# Substitutions in a minibinder against an RNA 2',3'-cyclic phosphodiesterase

The target was RNA 2',3'-cyclic phosphodiesterase from Bacillota.

Target sequence: MRLFISIQFPAPMIKALEAFQSRLKASSVEGYFAVWENLHLTLAFIGDYGAPDAVMDVIESVPFEPMTMKLHGMGNFGELYWAGIEQNAGLENYVKRLRRALVEHKIPYDRKRFYPHITVVRKAIFHGRTILPEVEPPQGEMVIEHISLMRSERGKHGMIYTEIGRT

Starting binder: DEDAEILARNQLAFLEENKEGDPEALAAFRRIYERFRRTGDSRQFRRDYKRLLKEHILPEDEVDDDQ

Modelled complex:
Amino acid sequence: MRLFISIQFPAPMIKALEAFQSRLKASSVEGYFAVWENLHLTLAFIGDYGAPDAVMDVIESVPFEPMTMKLHGMGNFGELYWAGIEQNAGLENYVKRLRRALVEHKIPYDRKRFYPHITVVRKAIFHGRTILPEVEPPQGEMVIEHISLMRSERGKHGMIYTEIGRT
Amino acid sequence: DEDAEILARNQLAFLEENKEGDPEALAAFRRIYERFRRTGDSRQFRRDYKRLLKEHILPEDEVDDDQ
Repeated sequence: MRLFISIQFPAPMIKALEAFQSRLKASSVEGYFAVWENLHLTLAFIGDYGAPDAVMDVIESVPFEPMTMKLHGMGNFGELYWAGIEQNAGLENYVKRLRRALVEHKIPYDRKRFYPHITVVRKAIFHGRTILPEVEPPQGEMVIEHISLMRSERGKHGMIYTEIGRT
Repeated sequence: DEDAEILARNQLAFLEENKEGDPEALAAFRRIYERFRRTGDSRQFRRDYKRLLKEHILPEDEVDDDQ
């Protein structure tokens, strides 16, 4: 099972992100726009792992206090366009504790620095270029109350993300 | 091409806002930008940029999910 740990979004956040995607489309951005079901914030990518219940047990073992997360800015990593979040020390500290717990339970994960970002377009092209157009970044906020364990599968029409557990 | 300059400046600004997190990434992107400024070789810069994104920035899911 290909697994990742994420924050899933309520409807108001999805609407703000979809409005941002619409502004990008209206500016002639082409690419693979994330469907609303696939919008998320990844906290840790595990990849192929045979014991999803063990991963869920680790997630539940790490104390999490609800906190507010705010959309802030936008950017790109090459052809990957994303919406940003306002710096959030509480979330960064939680991710550090979560990743440490994964190590302690010998669950491998991608150890690159946590750069919080919400992918909205993949393989994005703007007038034959890989730079962002000048559009208004999305605005919105939510209270993070749950941490989700997700399964990733490649479907016929793109990636399929399935929530297989939540705190 | 001028897009490489914009791409470089935006990436460096992002990393400078997060410099406490990954000084090796910041240094690596600075080196390829300085080389690009010296040589004008935007094709080499784009190759280096993609490589450094995979090494330092993009999680494996963003690389693997990209078709």

All structures and binding outcomes described here were computed, not measured.

## Design 1: L53A+D64L

Binder Leu53, in helix 3, packed against target Phe77, and tail residue Asp64 formed a salt bridge with target Arg2 and a backbone hydrogen bond to Arg154. The model suggested that L53A+D64L left affinity far lower than before. No reliable pose emerged, so lost packing and lost charge were both possible causes. The starting binder remained the current lead.

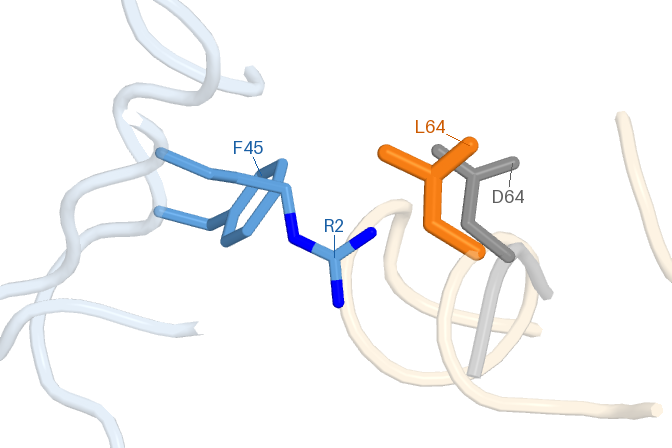
D64L near target Arg2 and Phe45, with the old side chain gray, the new one orange and target residues blue. Throughout, dashed lines are the polar contacts of just the one model drawn; the description keeps to bonds found in a majority of the models.

## Design 2: Q11M+E62R

Binder Gln11, in helix 1, grazed target Asn76 and Phe77. Tail residue Glu62 packed against target Leu80, hydrogen-bonded to His117 and Thr119, and paired with Arg122. The sequence containing Q11M+E62R was predicted to bind about as tightly as the current lead and was not kept. The pose shifted, with Met11 against target Phe77 and Arg62 near the like-charged Arg154. Better packing may have offset poorer electrostatics.

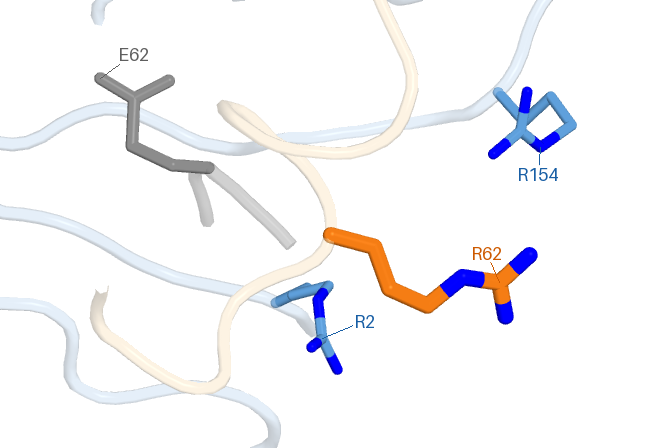
E62R near target Arg2 and Arg154, with the old binder laid onto the new pose.

## Design 3: L7D+P59D

Binder Leu7, in helix 1, only brushed target Asn76, Thr130 and Ile131, while Pro59, early in the tail, lay against target His117. The L7D+P59D variant gained predicted affinity and became the current lead. Asp7 hydrogen-bonded to target Thr130, and Asp59 packed against Phe45. The binder made new backbone hydrogen bonds with target Lys112, Arg122 and Arg154, although its Asp64 and Asp65 lost their salt bridges. Removing the rigid proline may have let the tail settle differently.

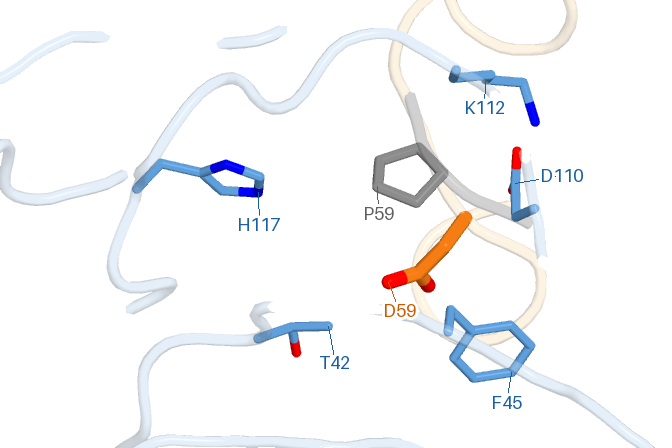
P59D among target Thr42, Phe45, Asp110, Lys112 and His117.

## Design 4: Q11F+Q44E

Binder Gln11 still barely reached target Asn76 and Phe77, and Gln44, in helix 3, had no lasting contact. Applied to this binder, Q11F+Q44E was predicted to benefit binding, and it became the current lead. Phe11 packed against target Phe77, while Glu44 stayed off the interface. Binder Asp7 added a hydrogen bond to target Asn76, and Glu60 a salt bridge to Arg2. Aromatic packing was the likelier source of the gain, though it was not tested alone.

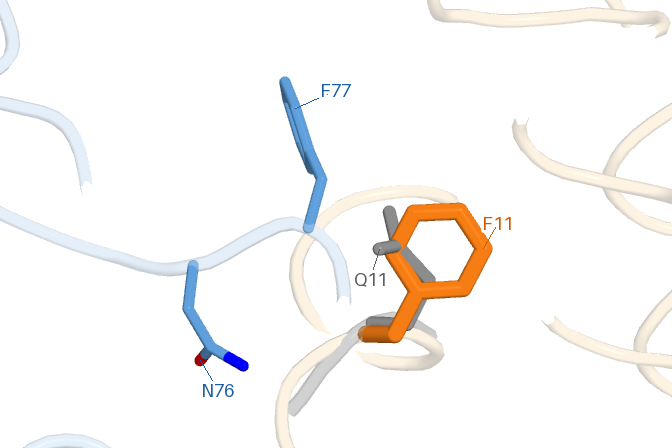
Q11F beside target Asn76 and Phe77.

## Design 5: Y49D+D59Y

Binder Tyr49, in helix 3, packed against target Gly78 and hydrogen-bonded to its backbone, and Asp59 rested on target Phe45. The computed affinity of Y49D+D59Y came out far behind the current lead. The variant had no dependable pose and was dropped. Replacing a helical aromatic with aspartate may have weakened the fold, or Tyr59 may have fitted poorly.

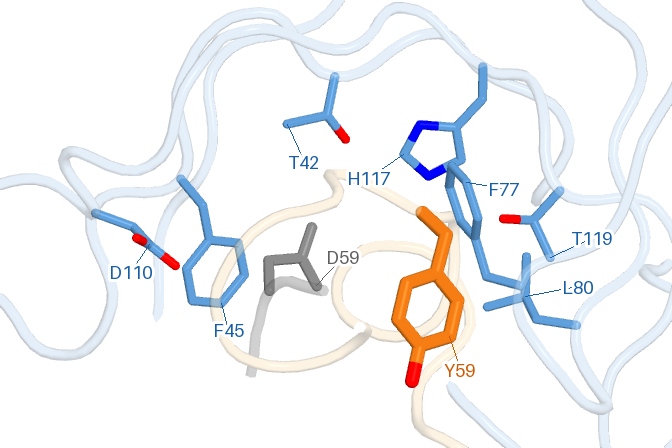
D59Y laid onto the earlier pose, among target Thr42, Phe45, Phe77, Leu80, Asp110, His117 and Thr119.

## Design 6: D3A+D59F

Binder Asp3, in helix 1, formed a salt bridge with target Arg129, and Asp59 touched target Phe45. The model suggested that D3A+D59F left affinity about where it was, so the current lead stood. Ala3 made no steady contact, while Phe59 packed against target Thr42, Phe45 and Asp110. Wider packing may have balanced lost polar contacts. Position 59 evidently had room for a ring, which cast more suspicion on Y49D in the previous design.

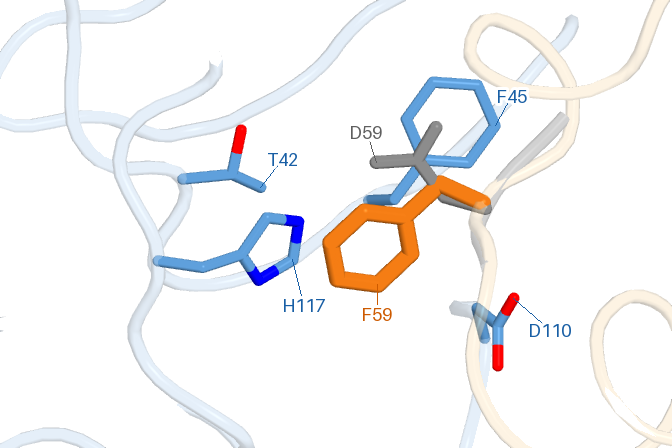
D59F among target Thr42, Phe45, Asp110 and His117.

## Design 7: E60I+D61Y

Binder Glu60 and Asp61 both paired with target Arg2 and packed against Phe45. Asp61 also touched target Met159 and hydrogen-bonded to Ser152 and, through backbone, to Arg122. The sequence containing E60I+D61Y was predicted to bind far more loosely and was discarded. Both new residues still met target Phe45, and Tyr61 also reached Phe4, His40 and Tyr161. Nonpolar packing apparently could not replace the acids' salt bridges and hydrogen bonds.

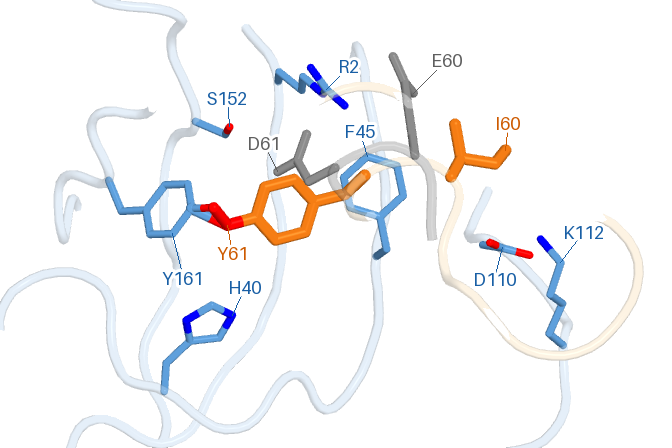
E60I+D61Y among target Arg2, His40, Phe45, Asp110, Lys112, Ser152 and Tyr161.

## Design 8: H56Q+E62G

Binder His56, in helix 3, skimmed target Lys112 and Tyr115, while Glu62 packed against target Leu80 and hydrogen-bonded to His117 and Thr119. The H56Q+E62G variant lost much of its predicted affinity and was set aside. Gln56 remained as marginal as histidine had been. Gly62 lost the glutamate's contacts, and binder Glu60 and Asp61 lost their salt bridges to target Arg2. A flexible glycine probably unsettled the neighboring tail.

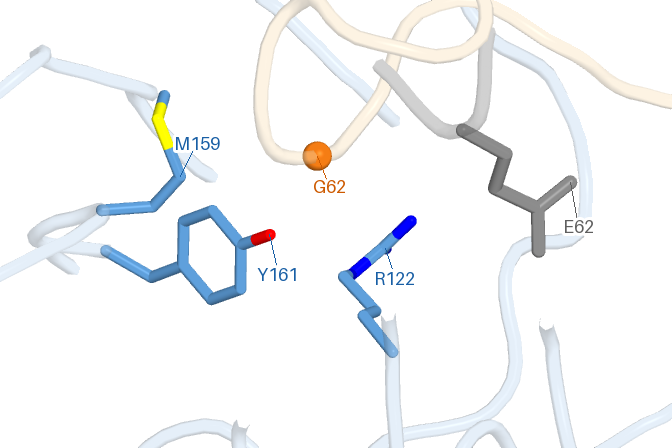
E62G near target Arg122, Met159 and Tyr161, with the old binder laid onto the new pose.

## Design 9: D7Q+F11M

Binder Asp7 hydrogen-bonded to target Asn76 and Thr130, and Phe11 packed against target Phe77. D7Q+F11M was predicted to be roughly neutral for binding and was not adopted. Gln7 kept the bond to target Thr130, and Met11 kept the Phe77 contact. This suggested that a polar group at 7 and a sizable nonpolar one at 11 mattered more than the exact residues.

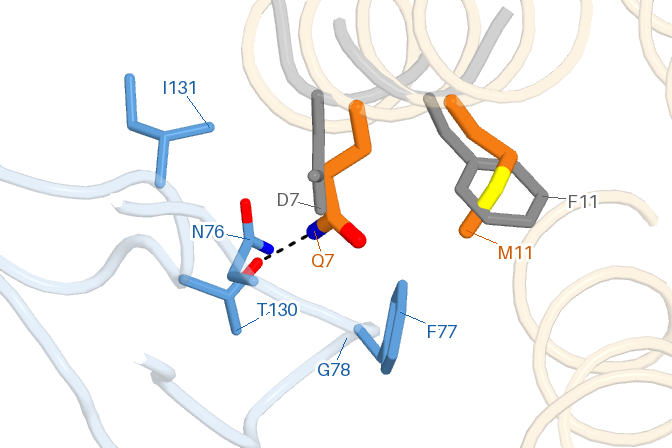
D7Q+F11M beside target Asn76, Phe77, Gly78, Thr130 and Ile131.

## Design 10: K19G+P23A+R38K

Binder Lys19, in the loop after helix 1, had no steady target contact, nor did Pro23 or Arg38 in helix 2. The modelled affinity of K19G+P23A+R38K came out ahead, making it the current lead. Gly19 lightly touched target Arg113 and Tyr115, while Ala23 and Lys38 stayed clear. Binder Asn18 gained a backbone hydrogen bond to target Arg113, and Tyr49 left target Gly78. Glycine may have let the loop turn closer, but no substitution was isolated.

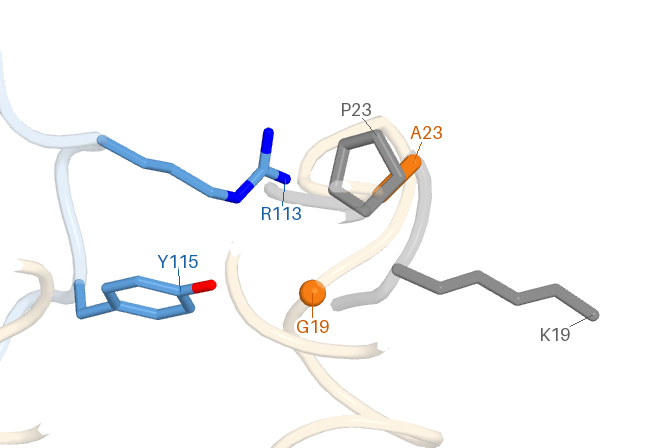
K19G and P23A, with target Arg113 and Tyr115.

## Design 11: E2D+E16K+E55R

Binder Glu2 and Glu16, in helix 1, had no persistent contacts, and Glu55, in helix 3, grazed target Lys112. The model suggested that E2D+E16K+E55R left affinity essentially unchanged, and the current lead stayed. Asp2 brushed target Arg129, Lys16 remained free, and Arg55 still only grazed Lys112. These positions were probably too peripheral for charge to matter much.

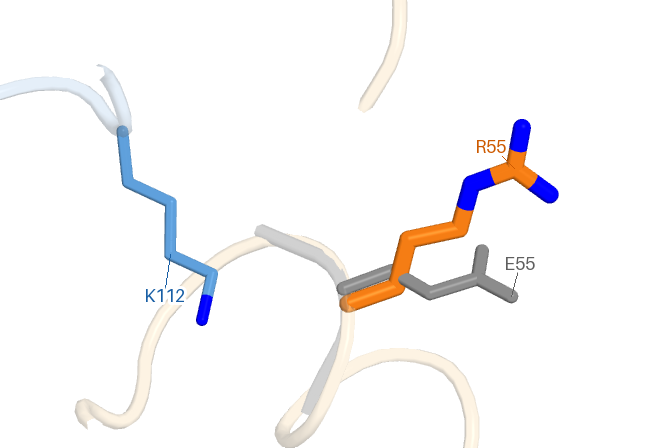
E55R near target Lys112.

## Design 12: R43K+K50R

Binder Arg43 and Lys50, both in helix 3, made no stable contact with the target. The sequence containing R43K+K50R was predicted to bind with similar tightness and was not retained. Lys43 stayed unengaged, but Arg50 formed a salt bridge with target Glu79. A pair at the interface edge may add little, because water competes for both charges.

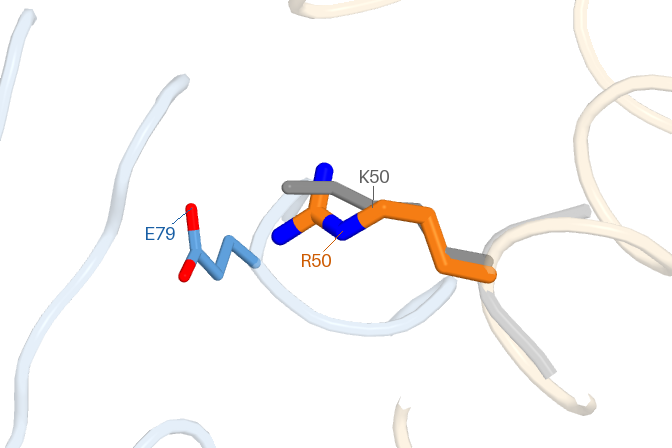
K50R beside target Glu79.

## Design 13: F11Q+N18H+D59P

Binder Phe11 packed against target Phe77, and Asp59 against Phe45. Asn18, ending helix 1, lay on target Tyr115 and made a backbone hydrogen bond to Arg113. The F11Q+N18H+D59P variant suffered a large loss of predicted affinity and was dropped. The restored Gln11 and Pro59 made only glancing contacts, His18 kept just the backbone bond, and binder Asp61 lost its hold on target Arg2 and Arg122. Weaker packing against target Phe77, Tyr115 and Phe45 plausibly contributed.

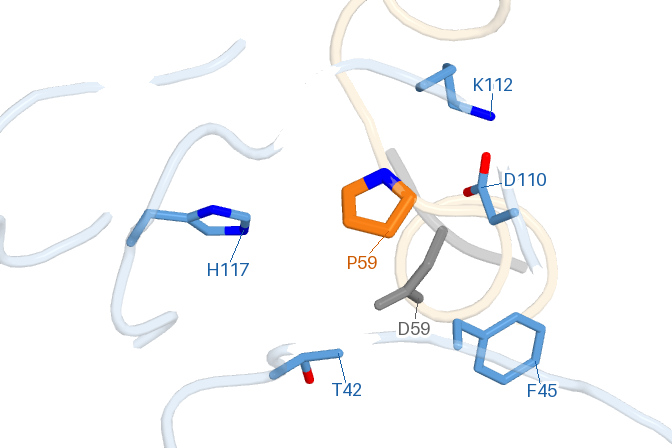
D59P among target Thr42, Phe45, Asp110, Lys112 and His117.

## Design 14: E55F+D61W+E62V

Binder Glu55 barely met target Lys112. Asp61 engaged target Arg2, Phe45, Arg122, Ser152 and Met159, and Glu62 engaged Leu80, His117 and Thr119. E55F+D61W+E62V was predicted to be strongly detrimental to binding and was not kept. Phe55 stayed peripheral, Trp61 lay against target Arg2, Phe45 and Gly47 without a salt bridge, and Val62 retained only the Leu80 contact. Greasy side chains again seemed poor replacements for the tail's acids.

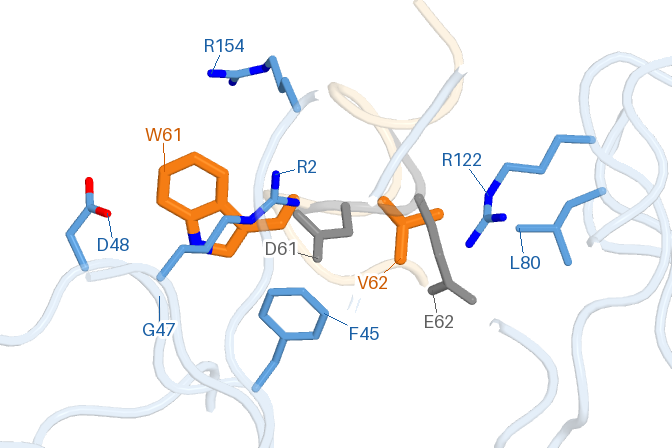
D61W+E62V among target Arg2, Phe45, Gly47, Asp48, Leu80, Arg122 and Arg154.

## Design 15: A25W+L58F+D61R

Binder Ala25, in helix 2, grazed target Tyr115. Leu58, just past helix 3, packed against target Phe77 and made a backbone hydrogen bond to Lys112, while Asp61 paired with target Arg2. The predicted affinity of A25W+L58F+D61R fell far behind the current lead, which stood. No trustworthy pose was obtained. Repulsion between binder Arg61 and target Arg2 was one plausible cause, and crowding by the new rings another.

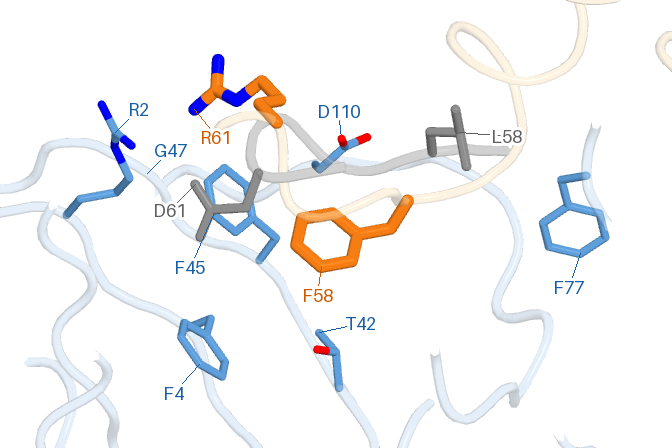
L58F and D61R among target Arg2, Phe4, Thr42, Phe45, Gly47, Phe77 and Asp110.

## Design 16: L53F+Q67Y

Binder Leu53 packed against target Phe77, and the C-terminal Gln67 brushed target Lys123. The model suggested that L53F+Q67Y left affinity lower than before, so it was set aside. Phe53 met target Phe77 and Gly78, while Tyr67 packed against Tyr32, Lys123 and Gly158 and made a backbone hydrogen bond to Lys123. These added contacts did not explain the decline.

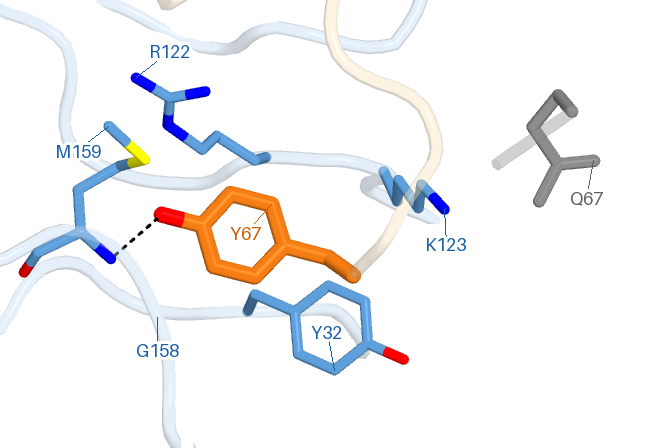
Q67Y near target Tyr32, Arg122, Lys123, Gly158 and Met159, with the old binder laid onto the new pose.

## Design 17: E17P+L53M

Binder Glu17, in helix 1, barely reached target Gln87, and Leu53 lay against target Phe77. The sequence containing E17P+L53M was predicted to bind much more loosely and was discarded. Met53 preserved the Phe77 contact, Pro17 made no steady one, and binder Ile6 lost its packing against target Ile131. Proline, lacking a backbone amide hydrogen, may have distorted helix 1, though Met53 could also have contributed.

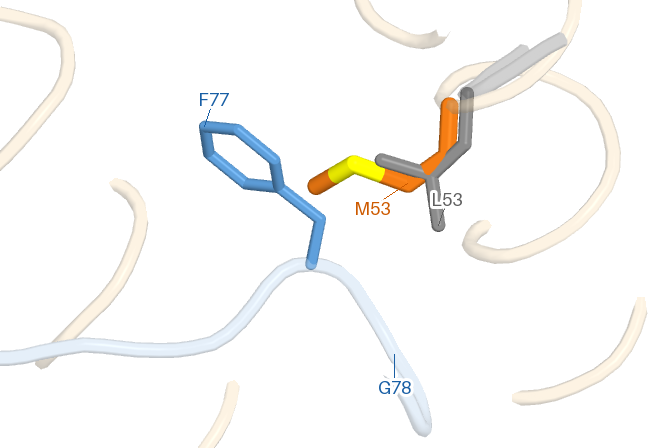
L53M beside target Phe77 and Gly78.

## Design 18: L15Y+G19E

Binder Leu15, in helix 1, packed against target Tyr115, and Gly19 lightly touched target Arg113 and Tyr115. The L15Y+G19E variant lost a great deal of predicted affinity and was not kept. Tyr15 still met target Tyr115, but Glu19 had no lasting contact. Binder Asn18 lost its bond to target Arg113, and Asp22 lost its packing and hydrogen bond with Tyr115. Losing glycine's flexibility, or adding bulk at 15, may have displaced the loop.

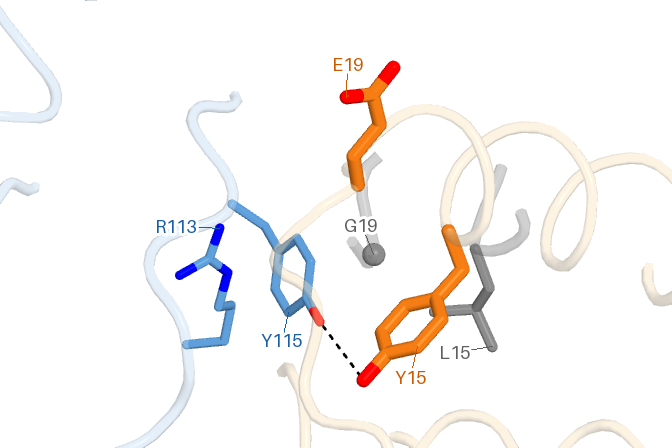
L15Y+G19E beside target Arg113 and Tyr115.

## The resulting binder

Design 10 was the best overall, carrying L7D+Q11F+K19G+P23A+R38K+Q44E+P59D. Its modelled interface was confident, and its predicted binding was far better than that of the starting binder.

Final binder: DEDAEIDARNFLAFLEENGEGDAEALAAFRRIYERFRKTGDSREFRRDYKRLLKEHILDEDEVDDDQ

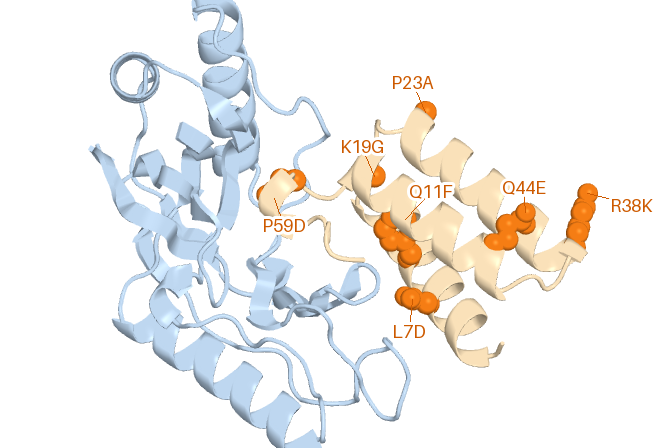
The whole final complex, with the target pale blue, the binder pale orange and side chains that differ from the start as orange spheres.

## What the target wants from a binder

The predictions favored a nonpolar face against target Phe77, Trp82 and Tyr115, supplied by binder Phe11, Phe14, Leu15, Leu53, Ile57 and Leu58. Methionine also appeared to serve at 11, whereas every design replacing Leu53 fared worse. Nearby, they favored a hydrogen-bonding side chain at binder position 7 for target Thr130, and glycine at 19, in the loop that met target Arg113 and Tyr115.

They also favored an acidic tail, with binder Glu60 and Asp61 pairing with target Arg2, and Glu62 hydrogen-bonding to target His117 and Thr119. Aspartate or phenylalanine at binder position 59 could pack against target Phe45. Binder positions 2, 16, 43, 50 and 55 tolerated other charged residues.

Substitutions always came in groups, so single-site advice remains inference. On that basis, the predictions argued against aromatic or positive residues at binder position 61, glycine or valine at 62, proline at 17 or 59, and trading the tail's polar contacts for extra bulk.